# Fitting a minibinder to a helical surface of a transcriptional regulator

A protein surface that mixes nonpolar and charged side chains sets a binder two tasks: covering the hydrocarbon, and accommodating polar groups that would otherwise be surrounded by water. The largely helical site considered here, on a transcriptional regulatory protein from Pseudomonadota, posed both. Its alanines, leucines and threonines lay among arginines and acidic residues.

The target sequence, possibly one domain of the protein: MLHPSAADILNELRQAIIDGAFPAGTELRQNALAERHGVDPALIRSALLQLDAEGLVRILPGIGAVVSSISREEIDDVFDLRVILEPRLLRRAVPALTAADFARIETIHHLFIGAVAASDMARWGALNAELHLAIYTHARLPRSLRIVTGLLQTCDRYTRLQLSTTPSPGRAEREHGTLIALCRRGEIDAACRVLTTHIDGVRADLHAALA

The starting minibinder, 94 residues long: SYFSPKVAQVYKETAKIVEIFEKDDDVDDDDVDKNADEFDDNVDTNLSDEELFKAIILLLNFAYSFVPKNKDKRKQKLFVKFVLKQISLLIKAR

Modelled complex:
């Protein structure tokens, strides 16, 4: 379109933060962004408020926002929420998964394996998020799913950091494979336990990477 | 989404055809051909190399997900035939 919508601006900024084009601590000045995009500062402010709700920025009142840094406290806050919400989503979604859903899930998993083998950091983070969300697709908990989508988008940056600093992309692949197999067999309690162990394992790797 | 609109359309059209094969106890080789023609009419086959690769993997995973869920070996064979036909279509369209 000739003039970007608020949604267009939001998506562009979110992707730039996730891809690392705006590293942690980068100031996103409201007026500068409005001038660059040729839009009313109100549209930029709306986008920054939504990014703040997603945990990607911290608002600087009257100025704009700053891209959030990754701290041990932020990691624990995010991963505590994942451990609470994602098993709940999984438990509700698994009974509703169809052959078509598993075709999609397995395709994403195969592509994740390929992205890790190619050291394609942008792809493997996005594919990790897509894999989890594909499993949860039928949970019928739209607020929980929206929250978890935001958490997984935040963890896209964490996943890139973890894989660049840890020797264990094979562990994630094996854990994802085990999780999918348990979901296919309808072993919901076991799937929830594997999911929780996987999430906590990633948390531990991130803490080790920050040491 | 990781799937482009073209690959998402391959997913959507194949999912519809899975339902047809699951519900119809009398599916035969004519139905394979009819559904292949319907797929061809509704799917944009002008795929990039990356899109083609993703579509092929997706179609193969449909076959692998269909077979254990549908114990009728005749239906299994017919659906696998459909999948292979669509992979061939997408390759030829390049």
């Amino acid at each position: 379109m000739l003039h970007p919508s608020a949604a267009d601006i939001l998506n562009e900024l979110r992707q730039a933060i996730i891809d690392g084009a705006f590293p942690a601590g980068t100031e996103l000045r409201q007026n500068a962004l409005a001038e660059r995009h040729g839009v009313d500062p109100a549209l930029i402010r709306s986008a920054l408020l939504q990014l703040d709700a997603e945990g990607l920025v911290r608002i600087l009142p009257g100025i704009g926002a700053v891209v959030s840094s990754i701290s041990r406290e932020e990691i624990d806050d995010v991963f505590d929420l994942r451990v609470i919400l994602e098993p709940r989503l999984l438990r509700r979604a698994v009974p509703a998964l169809t052959a078509a859903d598993f075709a999609r899930i397995e395709t994403i998993h195969h592509l994740f394996i390929g992205a890790v083998a190619a050291s394609d950091m942008a792809r493997w983070g996005a594919l990790n998020a897509e894999l989890h969300l594909a499993i949860y697709t039928h949970a019928r908990l739209p607020r929980s799913l929206r929250i978890v989508t935001g958490l997984l988008q935040t963890c896209d940056r964490y996943t890139r950091l973890q894989l660049s600093t840890t020797p264990s992309p094979g562990r994630a692949e094996r854990e994802h494979g085990t999780l999918i197999a348990l979901c296919r067999r309808g072993e919901i309690d076991a799937a929830c336990r594997v999911l929780t162990t996987h999430i906590d394992g990633v948390r531990a790797d991130l803490h080790a990477a920050l040491a | 989404s990781y799937f482009s609109p073209k690959v998402a359309q391959v997913y959507k059209e194949t999912a519809k055809i899975v339902e047809i094969f699951e519900k119809d106890d009398d599916v035969d080789d004519d139905d394979v051909d009819k559904n292949a023609d319907e797929f061809d009419d509704n799917v944009d086959t002008n795929l990039s190399d990356e899109e083609l690769f993703k579509a092929i993997i997706l179609l193969l995973n449909f076959a692998y997900s269909f077979v254990p869920k549908n114990k009728d070996k005749r239906k299994q064979k017919l659906f696998v035939k459909f999948v292979l036909k669509q992979i061939s279509l997408l390759i030829k369209a390049r």

All structures and binding outcomes here were predicted in silico, and none was measured.

In the starting complex, binder helix 3 ran along the target from Ala99 to Leu111, and its Glu50 formed a salt bridge with target Arg123. The binder's N-terminal loop contributed Tyr2 and Phe3, while Tyr11 in helix 1 met target Ala100 and Arg104. Each variant made one substitution in the template, meaning the best binder design up to that point.

## 1. F3Y

F3Y greatly reduced predicted binding. In the binder's N-terminal loop, Phe3 had rested against target Arg104 and Thr107, but the tyrosine variant could not be placed reliably on the target. Tyrosine adds only a hydroxyl, which may have lacked either room or a hydrogen-bond partner.

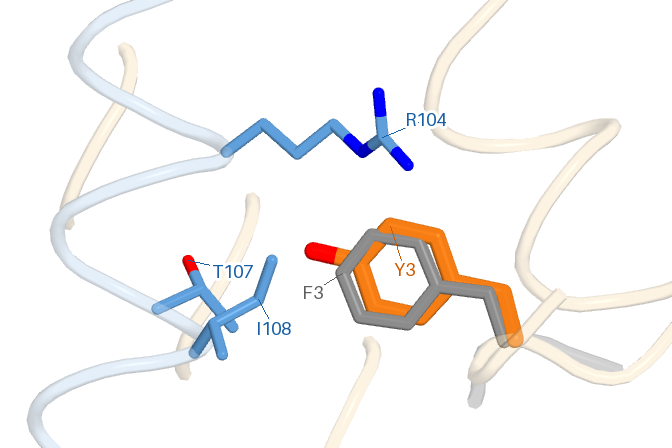
F3Y beside target Arg104, Thr107 and Ile108, with the old side chain in gray, the new one in orange and target residues in blue. Each close-up shows one of several predicted models, with close polar atoms joined by dashes; the text follows the consensus of the predictions, so the two can differ.

## 2. A15F

The A15F variant scored far below the template. Ala15, in binder helix 1, had only grazed target Ala100, and with phenylalanine there the binding arrangement became uncertain. A light contact need not mean spare room, and the ring probably demanded more space than was available.

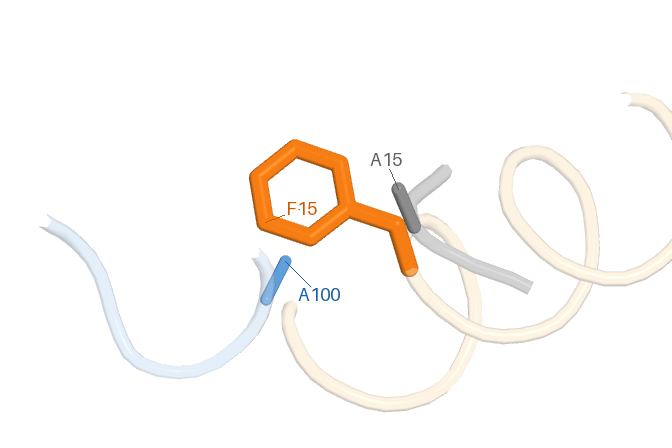
A15F shown with target Ala100.

## 3. P68L

With P68L, predicted binding improved, and this variant became the template. Pro68 in binder helix 3 had made no lasting contact with the target, whereas Leu68 lay against target Arg184. Although arginine ends in a charge, its methylene groups offer a surface that leucine can cover. Replacing proline also restores a backbone NH, so a more regular helix may have contributed.

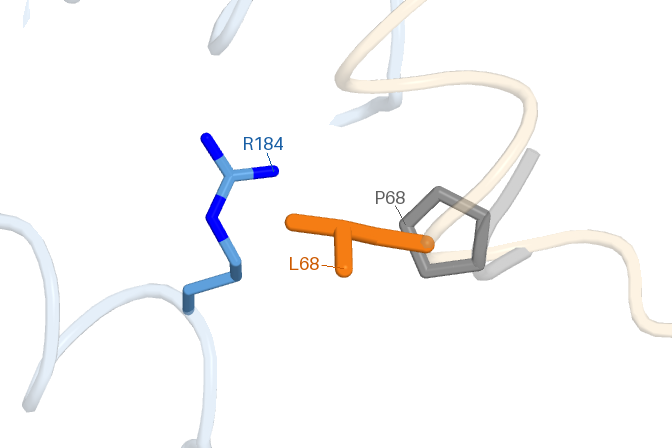
P68L shown with target Arg184.

## 4. N61R

N61R was predicted to bind far worse. Asn61 in binder helix 3 had fitted against target Ala103 and Glu106 while hydrogen-bonding to Thr107. Arginine could in principle pair with the glutamate, yet no dependable complex emerged. Its long side chain probably could not reproduce the close fit of the short amide.

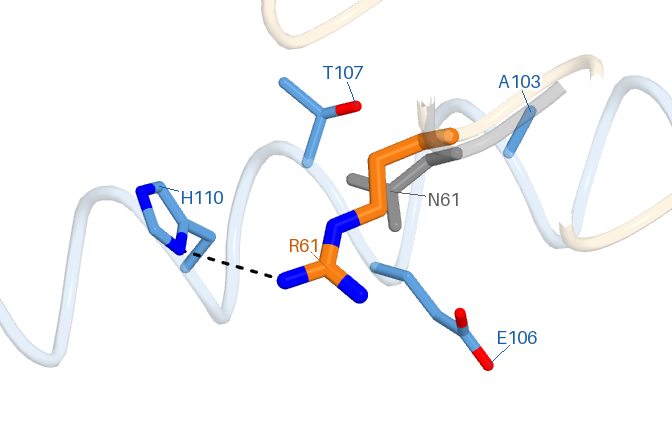
N61R among target Ala103, Glu106, Thr107 and His110.

## 5. F53M

F53M left predicted binding essentially unchanged, and the template kept Phe53. Both side chains reached from binder helix 3 to target Leu111. This suggested that the contact depended on nonpolar surface, which a flexible thioether supplied about as well as an aromatic ring.

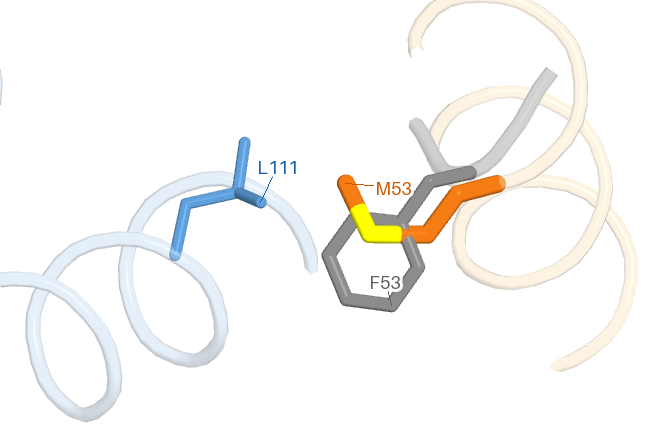
F53M beside target Leu111.

## 6. I57S

I57S underperformed the template in silico by a wide margin. Ile57 in binder helix 3 had pressed against target Thr107, and the serine variant had no well-defined placement. Threonine carries a methyl group as well as a hydroxyl, and a small polar serine probably covered that nonpolar portion poorly.

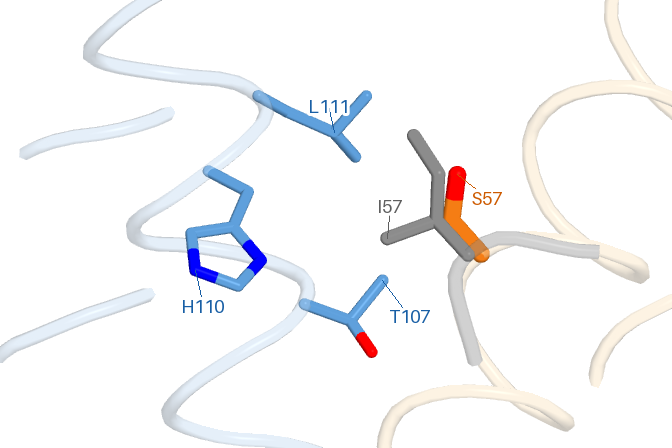
I57S with target Thr107, His110 and Leu111.

## 7. N61S

After N61S, predicted binding was sharply reduced. Binder Asn61 had touched target Ala103 and Glu106 and hydrogen-bonded to Thr107, but the complex with serine was too uncertain to interpret. Serine can also form hydrogen bonds, though with a shorter reach. Together with N61R, this implied that asparagine's length and geometry mattered more than polarity alone.

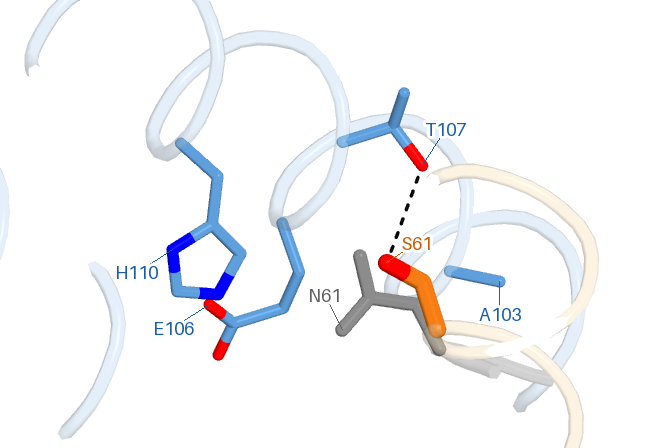
N61S among target Ala103, Glu106, Thr107 and His110.

## 8. F62Y

F62Y scored far below the template. Phe62 in binder helix 3 had covered target Ala100 and Ala103, and tyrosine left the binder without a reliable position. Alanine side chains offer a hydroxyl no partner, so the added group may have been crowded or stripped of water without compensation.

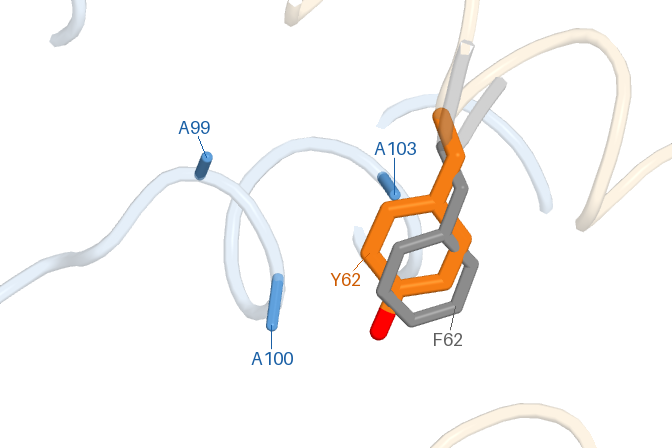
F62Y beside target Ala99, Ala100 and Ala103.

## 9. F62V

The F62V variant was predicted to bind much worse. No convincing arrangement replaced the one in which binder Phe62 covered target Ala100 and Ala103. Valine is nonpolar, but it is short, and its branching near the backbone suits helices poorly. Both substitutions at this position pointed to a need for phenylalanine's particular size and shape.

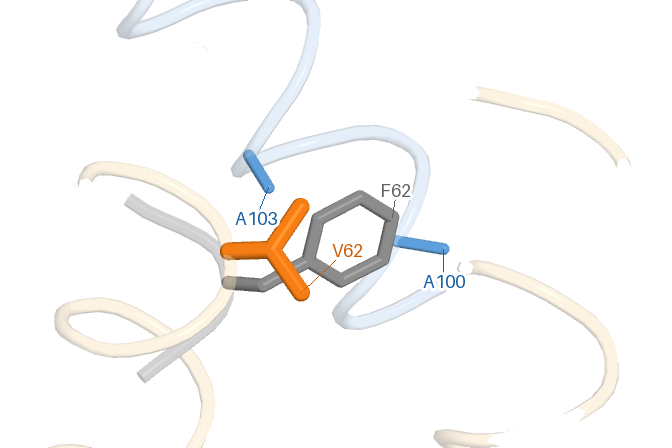
F62V beside target Ala100 and Ala103.

## 10. L58S

L58S caused a large reduction in predicted binding. Leu58 in binder helix 3 had sat against target Ala103 and Thr107, one helical turn apart, whereas the variant's contacts could not be assigned with confidence. Serine probably left the space between those residues unfilled.

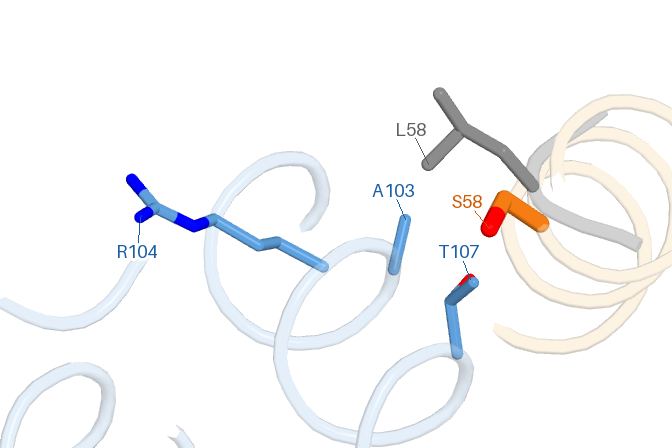
L58S, laid onto the earlier design's pose, with target Ala103, Arg104 and Thr107.

## 11. A15E

A15E was predicted to bind worse than the template. Binder Glu15 made fuller contact with target Ala100 than alanine had, but bringing a carboxylate toward a nonpolar surface may have cost more in lost hydration than the contact returned. The penalty was milder than for A15F, although both results favored a small residue here.

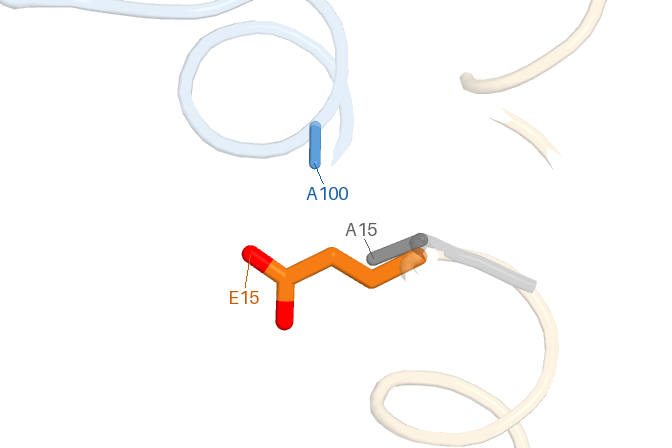
A15E shown with target Ala100.

## 12. F3Y

F3Y, now made in the template carrying Leu68, again underperformed heavily in silico. Binder Phe3 had still contacted target Arg104 and Thr107, and tyrosine once more gave no trustworthy complex. The gain at position 68 was apparently not enough to offset the hydroxyl.

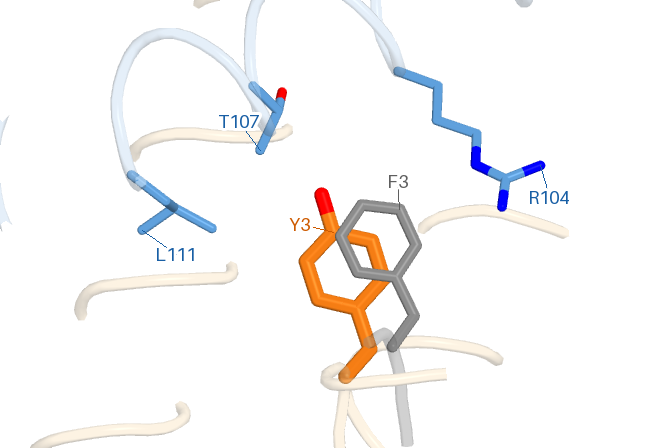
F3Y with target Arg104, Thr107 and Leu111.

## 13. F3D

F3D scored far below the template. Aspartate might have paired with target Arg104, but without the Phe3 ring against that residue and Thr107, the binder's placement was unresolved. Taken with F3Y, the result suggested that this spot favored a wholly nonpolar ring despite the nearby charge.

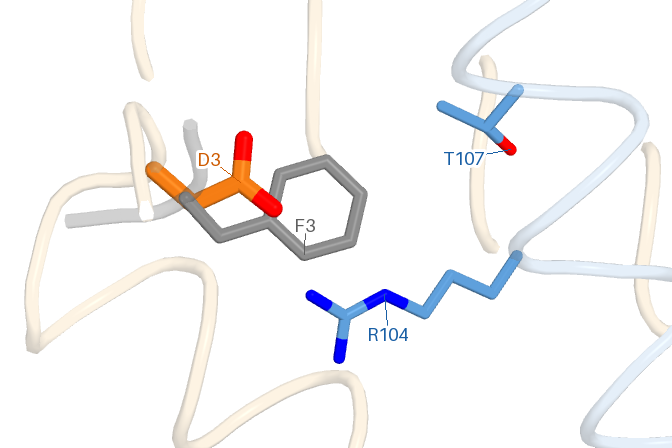
F3D beside target Arg104 and Thr107.

## 14. Y2W

Y2W strongly reduced predicted binding. Tyr2 in the binder's loop had contacted target Leu111, Leu127 and Glu130 and hydrogen-bonded to Arg123. Trp2 kept Leu111 but otherwise shifted to target Arg104 and Ile108, while binder Phe3 lost its contact with Arg104. The larger ring seemed to have left tyrosine's site and intruded on its neighbor.

Elsewhere, binder Tyr64 gained a contact with target Arg184, and binder Lys69 gained a hydrogen bond to the backbone of target Leu97. These additions did not make up the loss.

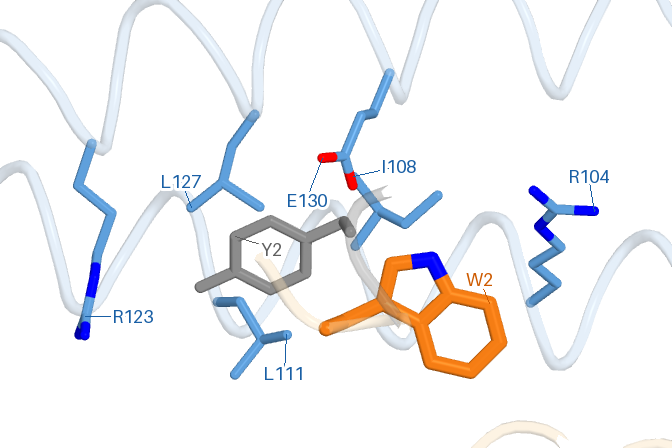
Y2W among target Arg104, Ile108, Leu111, Arg123, Leu127 and Glu130.

## 15. L58W

The L58W variant was predicted to bind far worse. Binder Leu58 had fitted against target Ala103 and Thr107, but tryptophan yielded no clear binding mode. Since serine had also fared poorly, the likely requirement was a medium-sized nonpolar group that filled the space without pushing the helices apart.

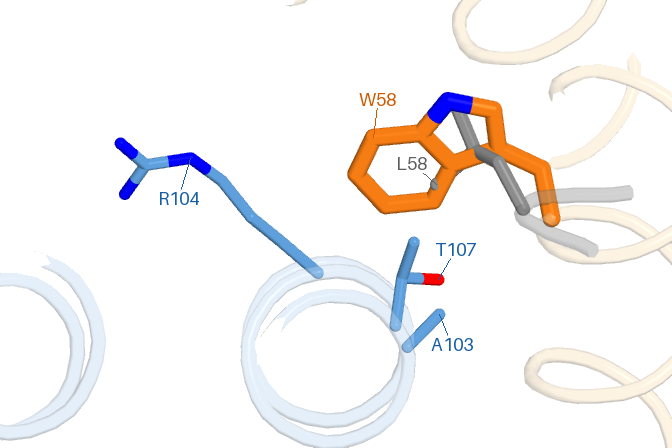
L58W with target Ala103, Arg104 and Thr107.

## 16. K54Q

K54Q outperformed the template in silico by a wide margin and was carried forward alongside P68L. Lys54 in binder helix 3 had leaned on target Leu111 while holding its positive charge close to target Arg123. Gln54 preserved the leucine contact with a neutral side chain. Relief of charge repulsion was the most plausible source of the gain.

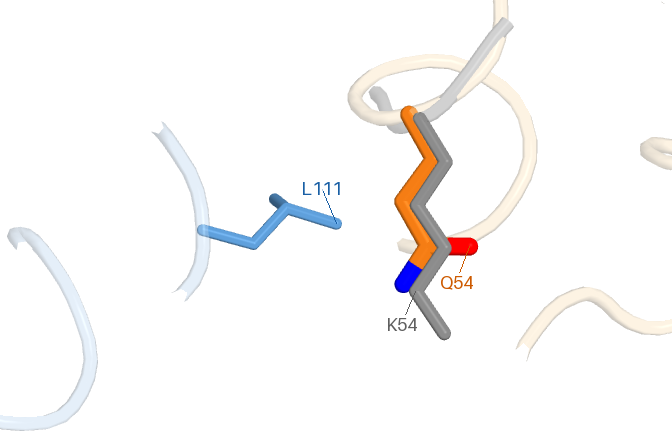
K54Q beside target Leu111.

## 17. Y2K

With Y2K, predicted binding was greatly reduced, so the template kept Tyr2. That ring had lain against target Leu111, Leu127 and Glu130, whereas Lys2 merely brushed Glu130. Binder Ser1 gained a backbone hydrogen bond to the same glutamate, but neither this nor the opposite charges appeared to compensate for the lost leucine contacts. As with Y2W, tyrosine's fit seemed hard to replace.

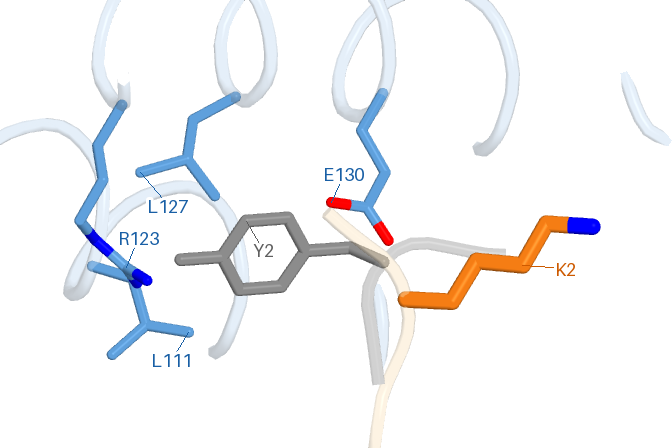
Y2K among target Leu111, Arg123, Leu127 and Glu130.

## The final design

The best design was K54Q/P68L, which was predicted to bind far better than the start and had a confidently modelled interface.

Its sequence: SYFSPKVAQVYKETAKIVEIFEKDDDVDDDDVDKNADEFDDNVDTNLSDEELFQAIILLLNFAYSFVLKNKDKRKQKLFVKFVLKQISLLIKAR

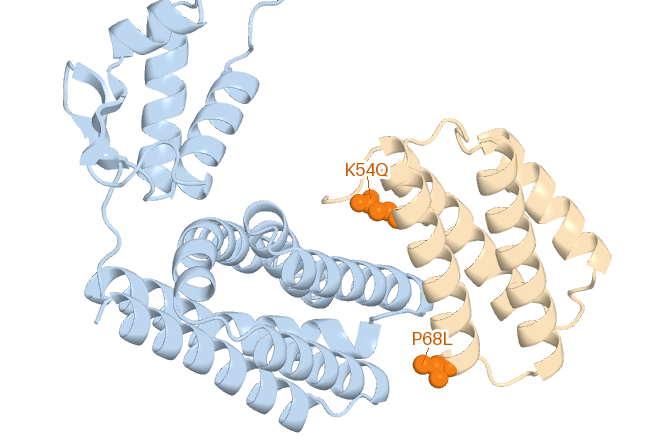
The final complex, with the target in pale blue, the binder in pale orange and the K54Q/P68L side chains as orange spheres.

## What this target wants from a binder

The predictions favored a closely fitted helix across target Ala100, Ala103 and Thr107. On the binder, that meant medium-sized aliphatic side chains at Ile57 and Leu58, a plain aromatic ring at Phe62, and a short amide at Asn61 to hydrogen-bond with the threonine. In the binder's loop, they favored Phe3 against target Thr107 and Tyr2 against target Leu111, Leu127 and Glu130.

Around this core, the preferred binder residues were a neutral glutamine at 54, a leucine at 68 beside target Arg184, and a small alanine at 15. Position 53 accepted either phenylalanine or methionine. Binder Tyr11, Ser65 and Lys69 hydrogen-bonded to the target backbone, and binder Glu50 kept its salt bridge with target Arg123, but no substitution tested their importance.

The predictions argued against placing a positive charge near target Arg123, adding a hydroxyl to binder Phe3 or Phe62, and shrinking or enlarging the core side chains. They also disfavored trading a well-fitted residue for a charged one, even when an opposite charge lay nearby on the target.